A nanobody against a lipoate–protein ligase, one mutation at a time

A methionine sits in a helix close to the C terminus of our target, a lipoate–protein ligase sequence from Lactobacillaceae that may represent just one domain of the enzyme. Methionine has a long, flexible, nonpolar side chain that can mold itself to many kinds of neighbor.

The target sequence was: MAQISYTLSNHQLKGIRLSGDLFSNLDRDSFESALIGTVFDQKTISEIITNQLDTAPIMGISADQLTSMLFSSELN

The binder, a nanobody of 119 residues, started as: QVQLQESGGGLVQAGGSLRLSCAASGTFSSSGNHGWYRQAPGKQREWVAGIKSSGSVIYADFVKGRFTISRDNAKNTVFLQMNSLKPEDTAVYYCNRLDKRQGRITFPWGKGTQVTVSS

Here is the predicted structure of the unmutated complex.
């Protein structure tokens, strides 16, 4: 099972962790480091995620899907 | 946690049809997004189709109208109707579900179902 867990504090992304069997060439440490401590703003987060996944996609979730899920109230 | 089970694969002649099913069970939100993926021998797993909880559907370009994704929310099941099958569609087909709960995004995979298209 693949999973992305995250925590927010003071409008910042305080933690994010990629775990499980990811089908990807993505360097997890680089992805997490690029996001930790950033302002939790959709424009800012979208640019980072898009850049990170552009050359190293994650099977099962696109950059747009991940960004949408981080900010969407439509999913529980 | 979510468990996914694919079914409906098999051997079919080129030009034929198959209907794949992906049954979801376990603990999950009522509003998850589903996807179908496939992996042929020696190739990387590739996306085929997706369906959002809203019912919106998206297909990979190679599908070219041959496949249709649908869902039955009452049965927690997603389907892939595959028509006009070609030998290059031979692969193990996997489904997944993108789900979100309180700061956690999960996307479990099923075990896959084999589709073999003979010429």
């Amino acid at each position: 099972m693949a999973q992305i867990s995250y925590t927010l504090s003071n409008h910042q992304l305080k933690g994010i962790r990629l775990s499980g069997d990811l089908f990807s060439n993505l360097d997890r440490d680089s992805f997490e480091s690029a996001l930790i401590g950033t302002v939790f703003d959709q424009k800012t987060i979208s640019e980072i995620i898009t850049n990170q996944l552009d050359t190293a996609p994650i099977m099962g979730i696109s950059a747009d899907q991940l960004t949408s899920m981080l900010f969407s109230s439509e999913l529980n | 946690q979510v468990q996914l089970q694919e079914s409906g694969g098999g051997l079919v002649q080129a030009g034929g049809s198959l209907r794949l099913s992906c049954a979801a069970s376990g603990t999950f939100s009522s509003s998850g997004n589903h996807g179908w993926y496939r992996q042929a021998p020696g190739k990387q797993r590739e996306w085929v189709a997706g369906i959002k909880s809203s019912g919106s559907v998206i297909y990979a370009d190679f599908v070219k109208g041959r496949f249709t994704i649908s869902r039955d929310n009452a049965k927690n099941t997603v389907f892939l109707q595959m028509n006009s099958l070609k030998p290059e569609d031979t692969a193990v087909y996997y489904c997944n579900r993108l789900d979100k709960r309180q700061g956690r995004i999960t996307f479990p995979w099923g075990k896959g179902t084999q589709v073999t298209v003979s010429s």

That methionine is target M69. Both chains are numbered sequentially, with no antibody numbering scheme. All the structures and effects here are predictions from models, and none was tested at the bench. A script chose the mutations, and each mutant was compared with the best design so far, the baseline. The starting nanobody had no reliably modelled position on the target.

For the G32Y mutant, in CDR1, predicted affinity fell relative to the baseline. Tyrosine offered a large ring where glycine had no side chain, but neither version settled into a credible complex, so there were no contacts to explain the decline. The starting design stayed.

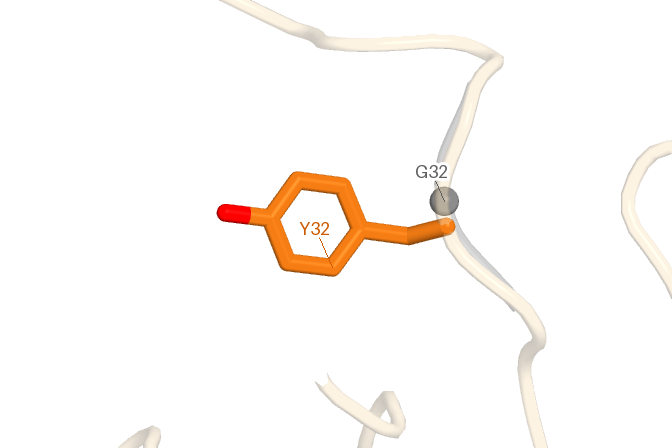
G32Y, with the old binder laid onto the new pose, in the close-up colours of gray for the old side chain, orange for the new and blue for target residues, none of which is near enough to appear here. Each close-up shows one of several predicted models, with close polar atoms joined by dashes; the text counts only contacts that most of the models share.

Next came G103Y, in CDR3, and the binder was predicted to be looser than the baseline. Again, neither version could be placed with confidence. Replacing glycine restricts the shapes a loop can take, but we could not tell whether that mattered, and the mutation was dropped.

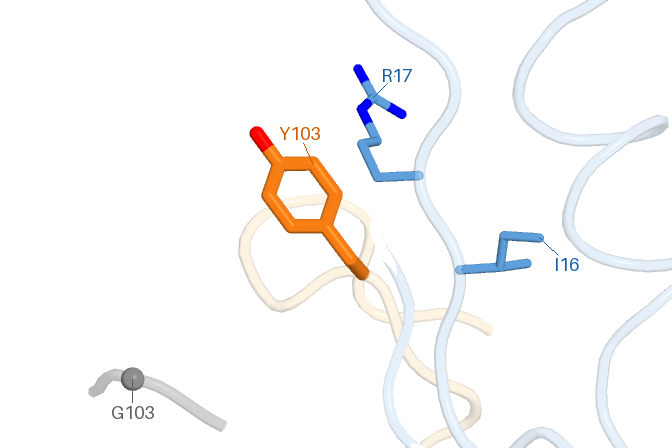
G103Y, with the old binder laid onto the new pose, near target I16 and I16's neighbor R17.

With the starting design still the baseline, N33Y raised predicted affinity. The nanobody now took up a definite position, yet the new CDR1 tyrosine only grazed Q65 in the target helix. So small a contact hardly explains the gain, and the ring may have acted by shaping the binder's own loops. N33Y was carried forward.

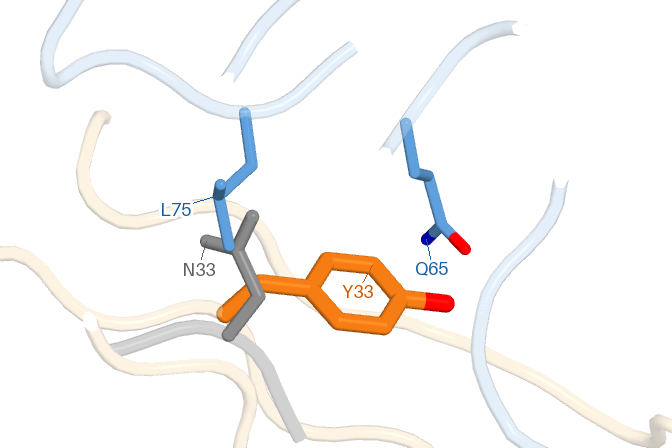
N33Y with target Q65 and L75.

G103Y was then made on this new baseline, and the predicted outcome was a steep decline. Binder G103 had been hydrogen bonding, backbone to backbone, with Y6 in a target strand. With tyrosine there, the model could no longer place the nanobody reliably. Probably this tight approach left no room for a ring, or needed a backbone shape that suits glycine. Glycine stayed.

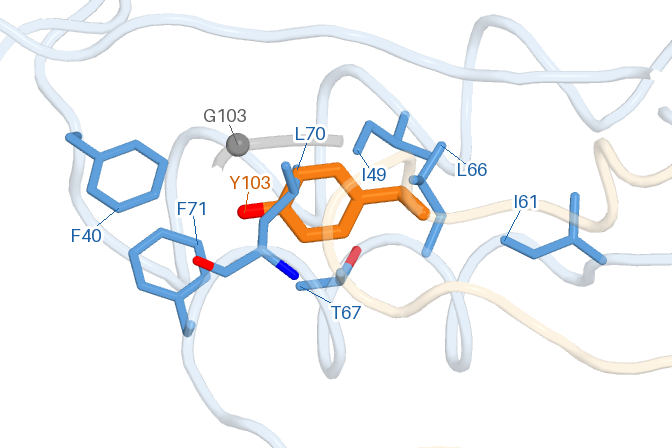
G103Y, laid onto the earlier design's pose, among target residues including I61, L66, L70 and F71.

When R104T was made, predicted binding was comparable to the baseline. The CDR3 arginine had formed a hydrogen bond with target Q3, whereas threonine rested against Q3 and bonded to S5 instead. Both target residues are polar and lie along the same strand, so this looked like an even trade. The baseline kept its arginine.

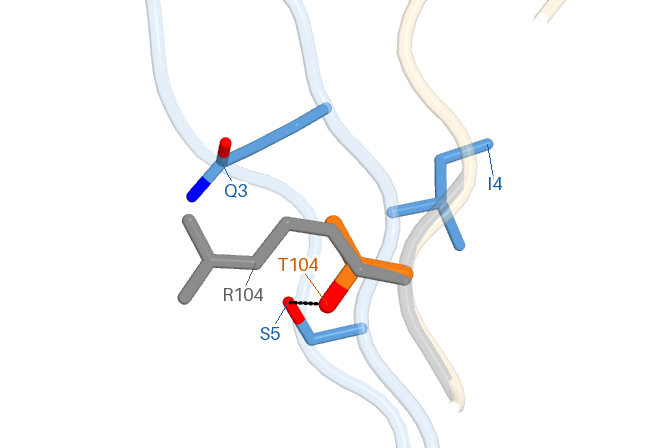
R104T beside target Q3, I4 and S5.

For the K100R mutant, predicted affinity fell sharply. The CDR3 lysine had lain against target Y6 and M69, with hydrogen bonds to Y6 and to the M69 backbone. Arginine preserved the positive charge, but no dependable complex remained. Its broad, flat tip may have been a poor fit for a spot that suited lysine's compact amine. Lysine was retained.

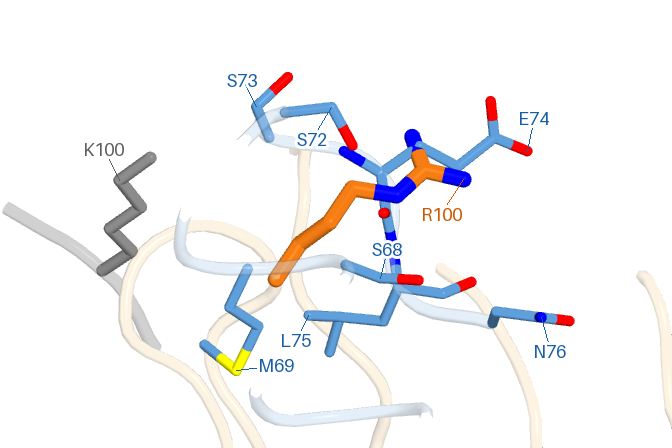
K100R, laid onto the earlier design's pose, beside target M69 and the S72 to N76 stretch.

G32Y came up again, now alongside Y33, and the binder was predicted to be tighter than the baseline. Glycine had made no lasting contact, while the tyrosine ring lay against target M69, a natural partner for an aromatic face. Elsewhere, binder S30 gained a hydrogen bond to the target L75 backbone, binder R101 gained a backbone hydrogen bond with target E74, and binder F107 met target Q3. The same mutation had hurt earlier, which suggests the ring helped only once the nanobody had a settled position. It joined the baseline.

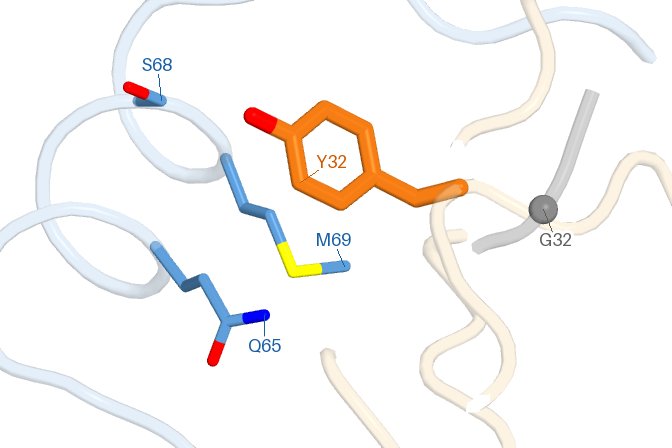
G32Y with target Q65, S68 and M69.

Against that baseline, L98A lowered predicted affinity. The CDR3 leucine had spanned target I61, Q65 and M69, and alanine reached only M69. The interface rearranged, with binder Y33, Y37 and W47 picking up contacts at target M69, M59 and G60, respectively. Meanwhile binder S30, R45 and N96 lost their holds on target L75, M59 and G60. The new contacts apparently could not make up for a poorly filled, largely nonpolar patch, and leucine stayed.

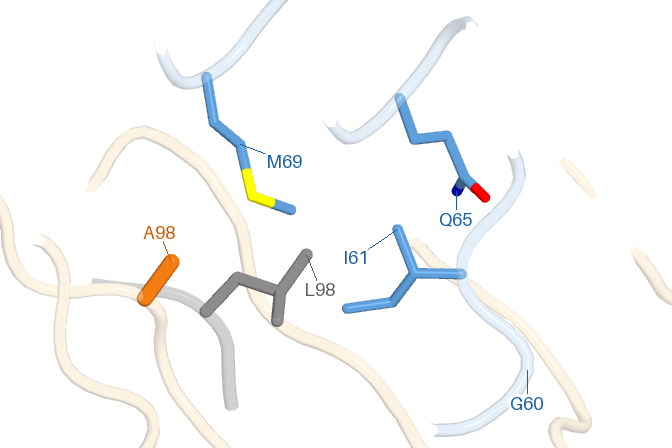
L98A facing target G60, I61, Q65 and M69.

The next change was D99E, in CDR3, and the predicted outcome was an improvement. It kept the negative charge and lengthened the side chain by one carbon, but both residues merely brushed target M69. Binder K100 gained a hydrogen bond to the target L70 backbone, while the contacts that S30, R101 and F107 had acquired with G32Y disappeared. These shifts do not clearly account for the gain. E99 was carried forward.

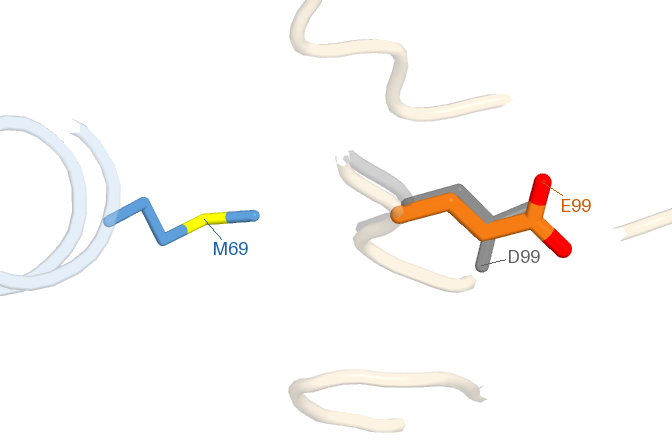
D99E near target M69.

With I105W, binding was predicted to be much poorer. This CDR3 isoleucine had done two jobs, pairing its backbone with target I4 and nestling its side chain among target Y6, M69 and L70. The tryptophan mutant had no trustworthy placement. A rigid double ring was probably too large for that hydrophobic recess, and isoleucine was kept.

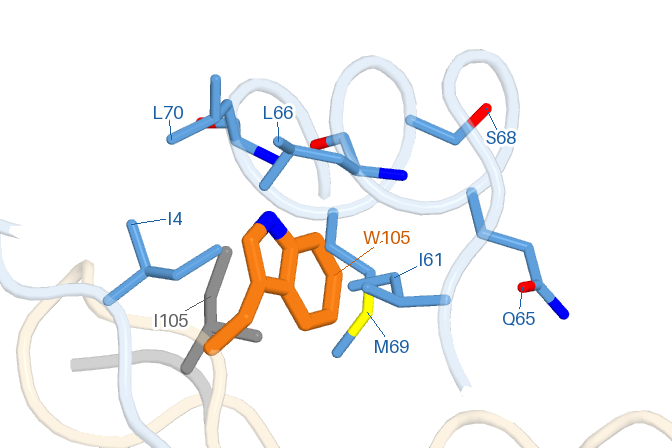
I105W, laid onto the earlier design's pose, among target residues including I4, L66, M69 and L70.

For the T106N mutant, predicted affinity dropped a long way. Threonine had leaned on target M1 and Q3. Asparagine kept the M1 contact and hydrogen bonded to Q3, while binder K52 reached target N76 and binder F107 regained Q3. However, binder Y32 came off target M69, and binder K100 and Q102 lost hydrogen bonds to target L70 and E74. Threonine branches at its beta carbon, which favors an extended strand, so asparagine may have unsettled the run of CDR3 along the target. Threonine stayed.

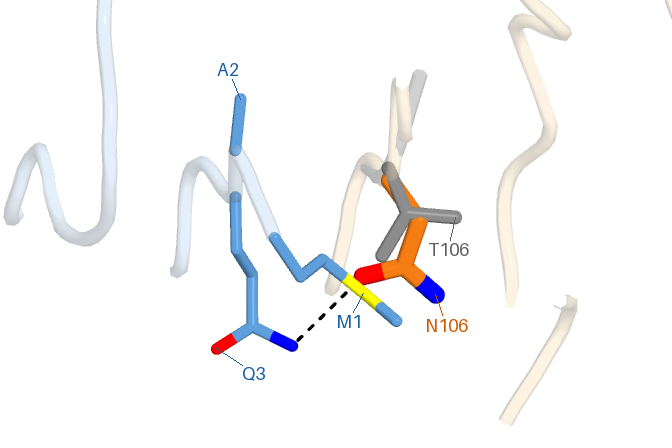
T106N beside target M1, A2 and Q3.

K100R returned on the baseline carrying Y32 and E99, and the binder was again predicted to be looser, though less drastically. This time the complex held together. Arginine kept lysine's hydrogen bonds to the backbone of target M69 and S72, still lay against M69, and reached L75. But it lost Y6 altogether, along with the L70 hydrogen bond and the E74 contact, and binder Q102 also let go of target E74. Geometry seemed to matter here beyond charge alone, and lysine remained.

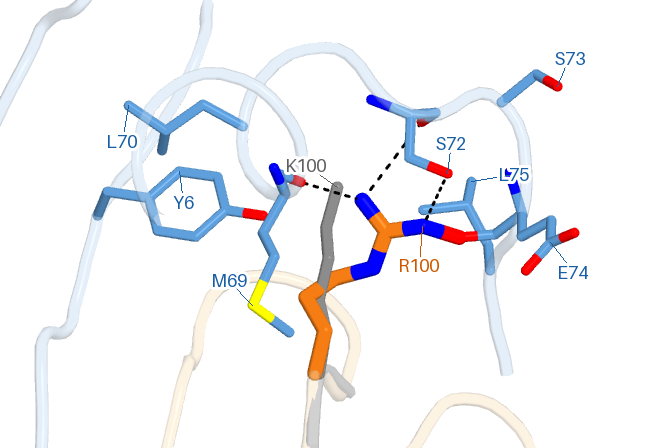
K100R with target residues including Y6, M69, L70, S72 and E74.

Measured against the same baseline, N96Y greatly lowered predicted affinity. The asparagine, at the base of CDR3, had hydrogen bonded to the backbone of target G60, and the mutant could not be placed with any certainty. A glycine leaves its backbone accessible to a short polar side chain, and tyrosine presumably overshot it and crowded the interface. The mutation was discarded.

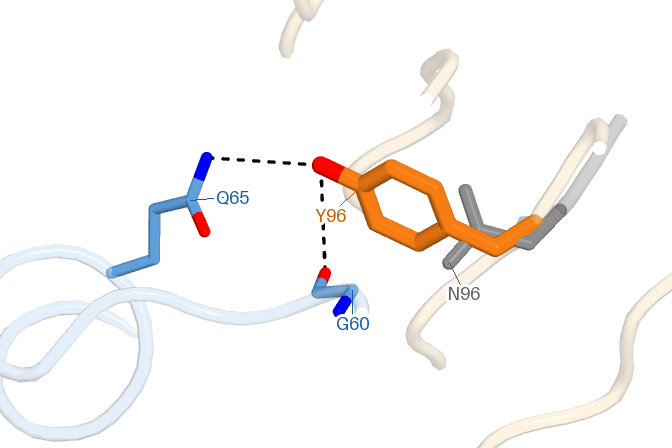
N96Y near target G60 and Q65.

The binder then received T106V, and the predicted outcome was essentially no change. Valine kept threonine's contact with target M1 and gave up the one with Q3, which binder R104 and F107 engaged instead. Valine has nearly threonine's shape without the hydroxyl. Taken with the asparagine result, this suggested that branching mattered more than hydrogen bonding at this position. The baseline kept threonine.

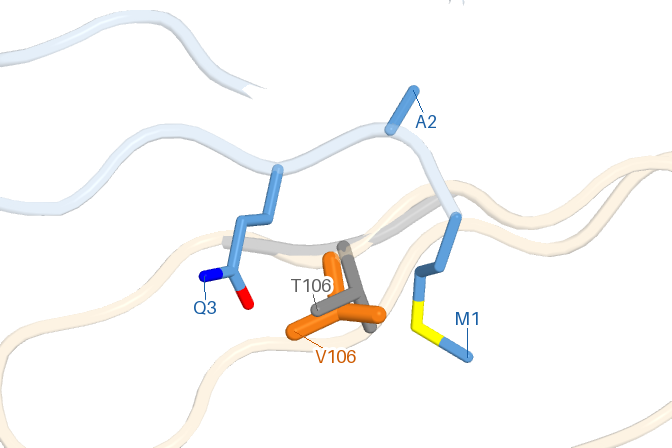
T106V beside target M1, A2 and Q3.

When F107I was made, binding was predicted to be better. The CDR3 phenylalanine had touched target A2, I4, L22, I58 and I61. Isoleucine retained only A2 and I61, and binder K100 lost its hydrogen bond to target L70. However, the backbone of I107 now paired with that of target A2. The smaller, branched residue plausibly let the strands close up, and that seemed to be worth more than the ring's wider reach. I107 entered the baseline.

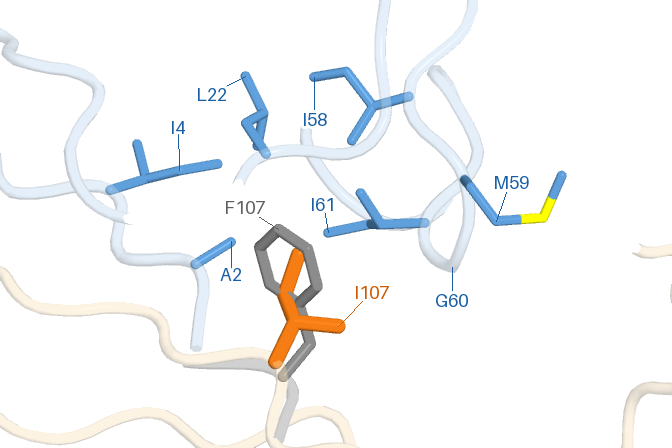
F107I among target residues including A2, I4, L22, I58 and I61.

For the K100F mutant, predicted affinity fell steeply. Lysine had been hydrogen bonding to target Y6 and S72 and to the M69 backbone, while lying against M69 and E74. Phenylalanine has no side-chain donor to offer those partners, and the model found no convincing complex. As with arginine, the likely lesson was that this spot suited a slender chain with an amine at its end. Lysine stayed.

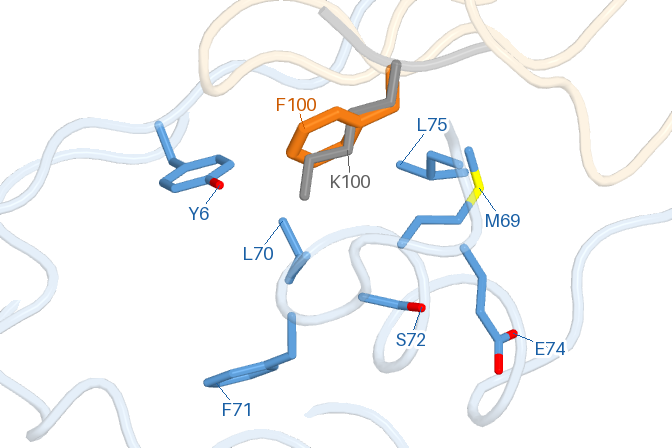
K100F, laid onto the earlier design's pose, near target Y6, M69, S72 and E74.

Then came L98F, and the binder was predicted to be far looser than the baseline. Phenylalanine touched the same target residues as leucine, I61, Q65 and M69, and binder K100 recovered its bond to target L70. But binder Y32 lost target M69, Y37 lost target M59, and N96 lost its hydrogen bond to target G60. The ring may have propped the surfaces apart. Since alanine had also done worse, leucine appeared to be the size that fitted, and it was kept.

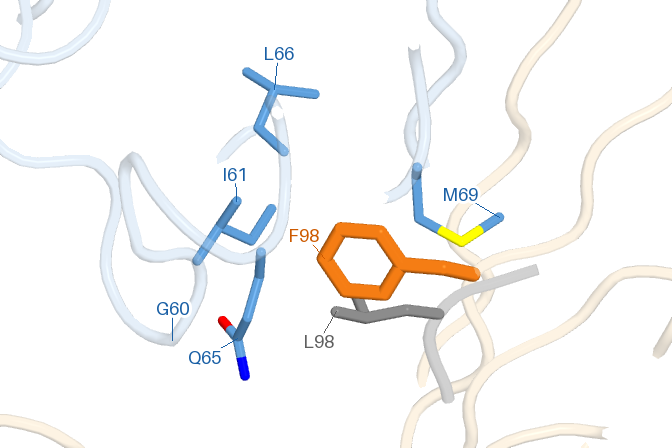
L98F facing target residues including I61, Q65, L66 and M69.

Relative to the baseline, S30P raised predicted affinity. The CDR1 serine had only skimmed target E74 and N76, whereas proline sat against L75 and N76 at the end of the target chain. Binder Y32 also gained contact with target L75. Proline's nonpolar ring suits a leucine neighbor, and its rigidity may have steadied CDR1. P30 was carried forward.

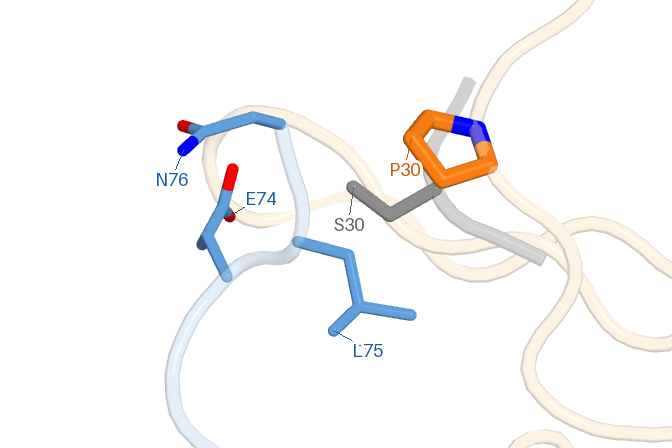
S30P with target E74, L75 and N76.

With Y33R, binding was predicted to be much poorer. Arginine made firmer contact with target Q65 than tyrosine had, but binder P30 came away from target L75 and N76, and binder Y32 lost target M69. As with the earlier gain over asparagine, the tyrosine's value seemed to lie in supporting the surrounding loop more than in touching the target. Tyrosine stayed.

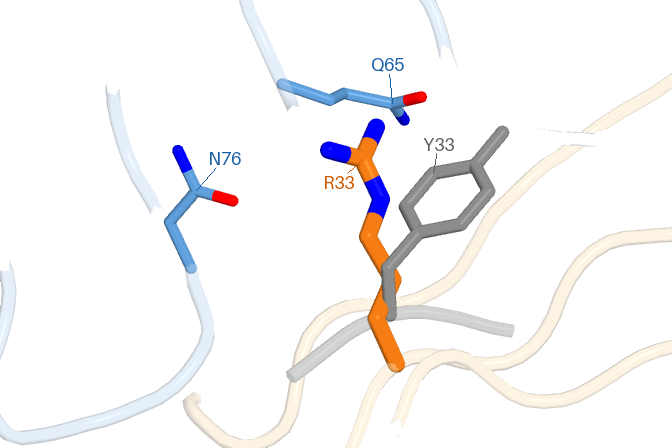
Y33R with target Q65 and N76.

The best design overall was therefore S30P/G32Y/N33Y/D99E/F107I. It had a confidently modelled interface and was predicted to bind far better than the starting nanobody.

Its sequence was: QVQLQESGGGLVQAGGSLRLSCAASGTFSPSYYHGWYRQAPGKQREWVAGIKSSGSVIYADFVKGRFTISRDNAKNTVFLQMNSLKPEDTAVYYCNRLEKRQGRITIPWGKGTQVTVSS

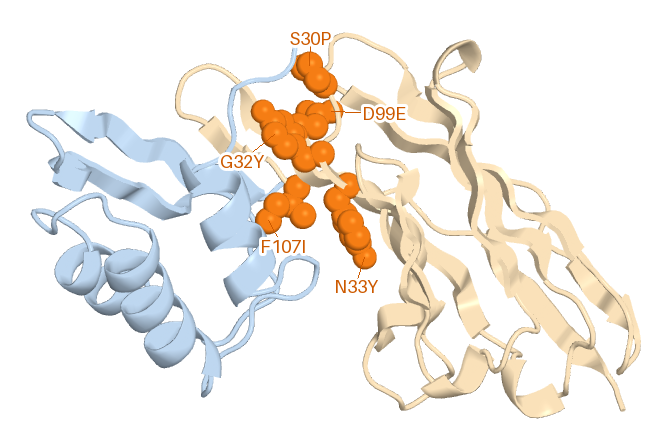
The whole final complex, with the target in pale blue, the binder in pale orange and the side chains that differ from the start as orange spheres.

So what did this target want from a binder? The predictions favored a CDR3 running along the target's first strand, with binder G103, I105 and I107 pairing their backbones with target Y6, I4 and A2. They favored glycine at 103, a branched aliphatic side chain at 105 and 107, and threonine or valine at 106. Position 104 accepted either arginine or threonine.

Around target M69, the predictions favored leucine at binder position 98, tyrosine at 32, and lysine at 100, which hydrogen bonded to target Y6 and to the backbone of M69 and S72. Binder P30 and Y32 held the target's tail around L75. The short amide of binder N96 met the backbone of target G60, while framework residues Y37, R45 and W109 covered target M59, with W109 also reaching F23. Tyrosine at 33 and glutamate at 99 were preferred too, despite little direct contact.

The predictions argued against added bulk where the fit was already close, at binder positions 96, 98, 100, 103 and 105. They also argued against trimming L98 to alanine, putting asparagine at 106 or putting arginine at 33. On the whole, they favored side chains sized to preserve the backbone pairing and the cluster around target M69, even over those that made more contacts of their own.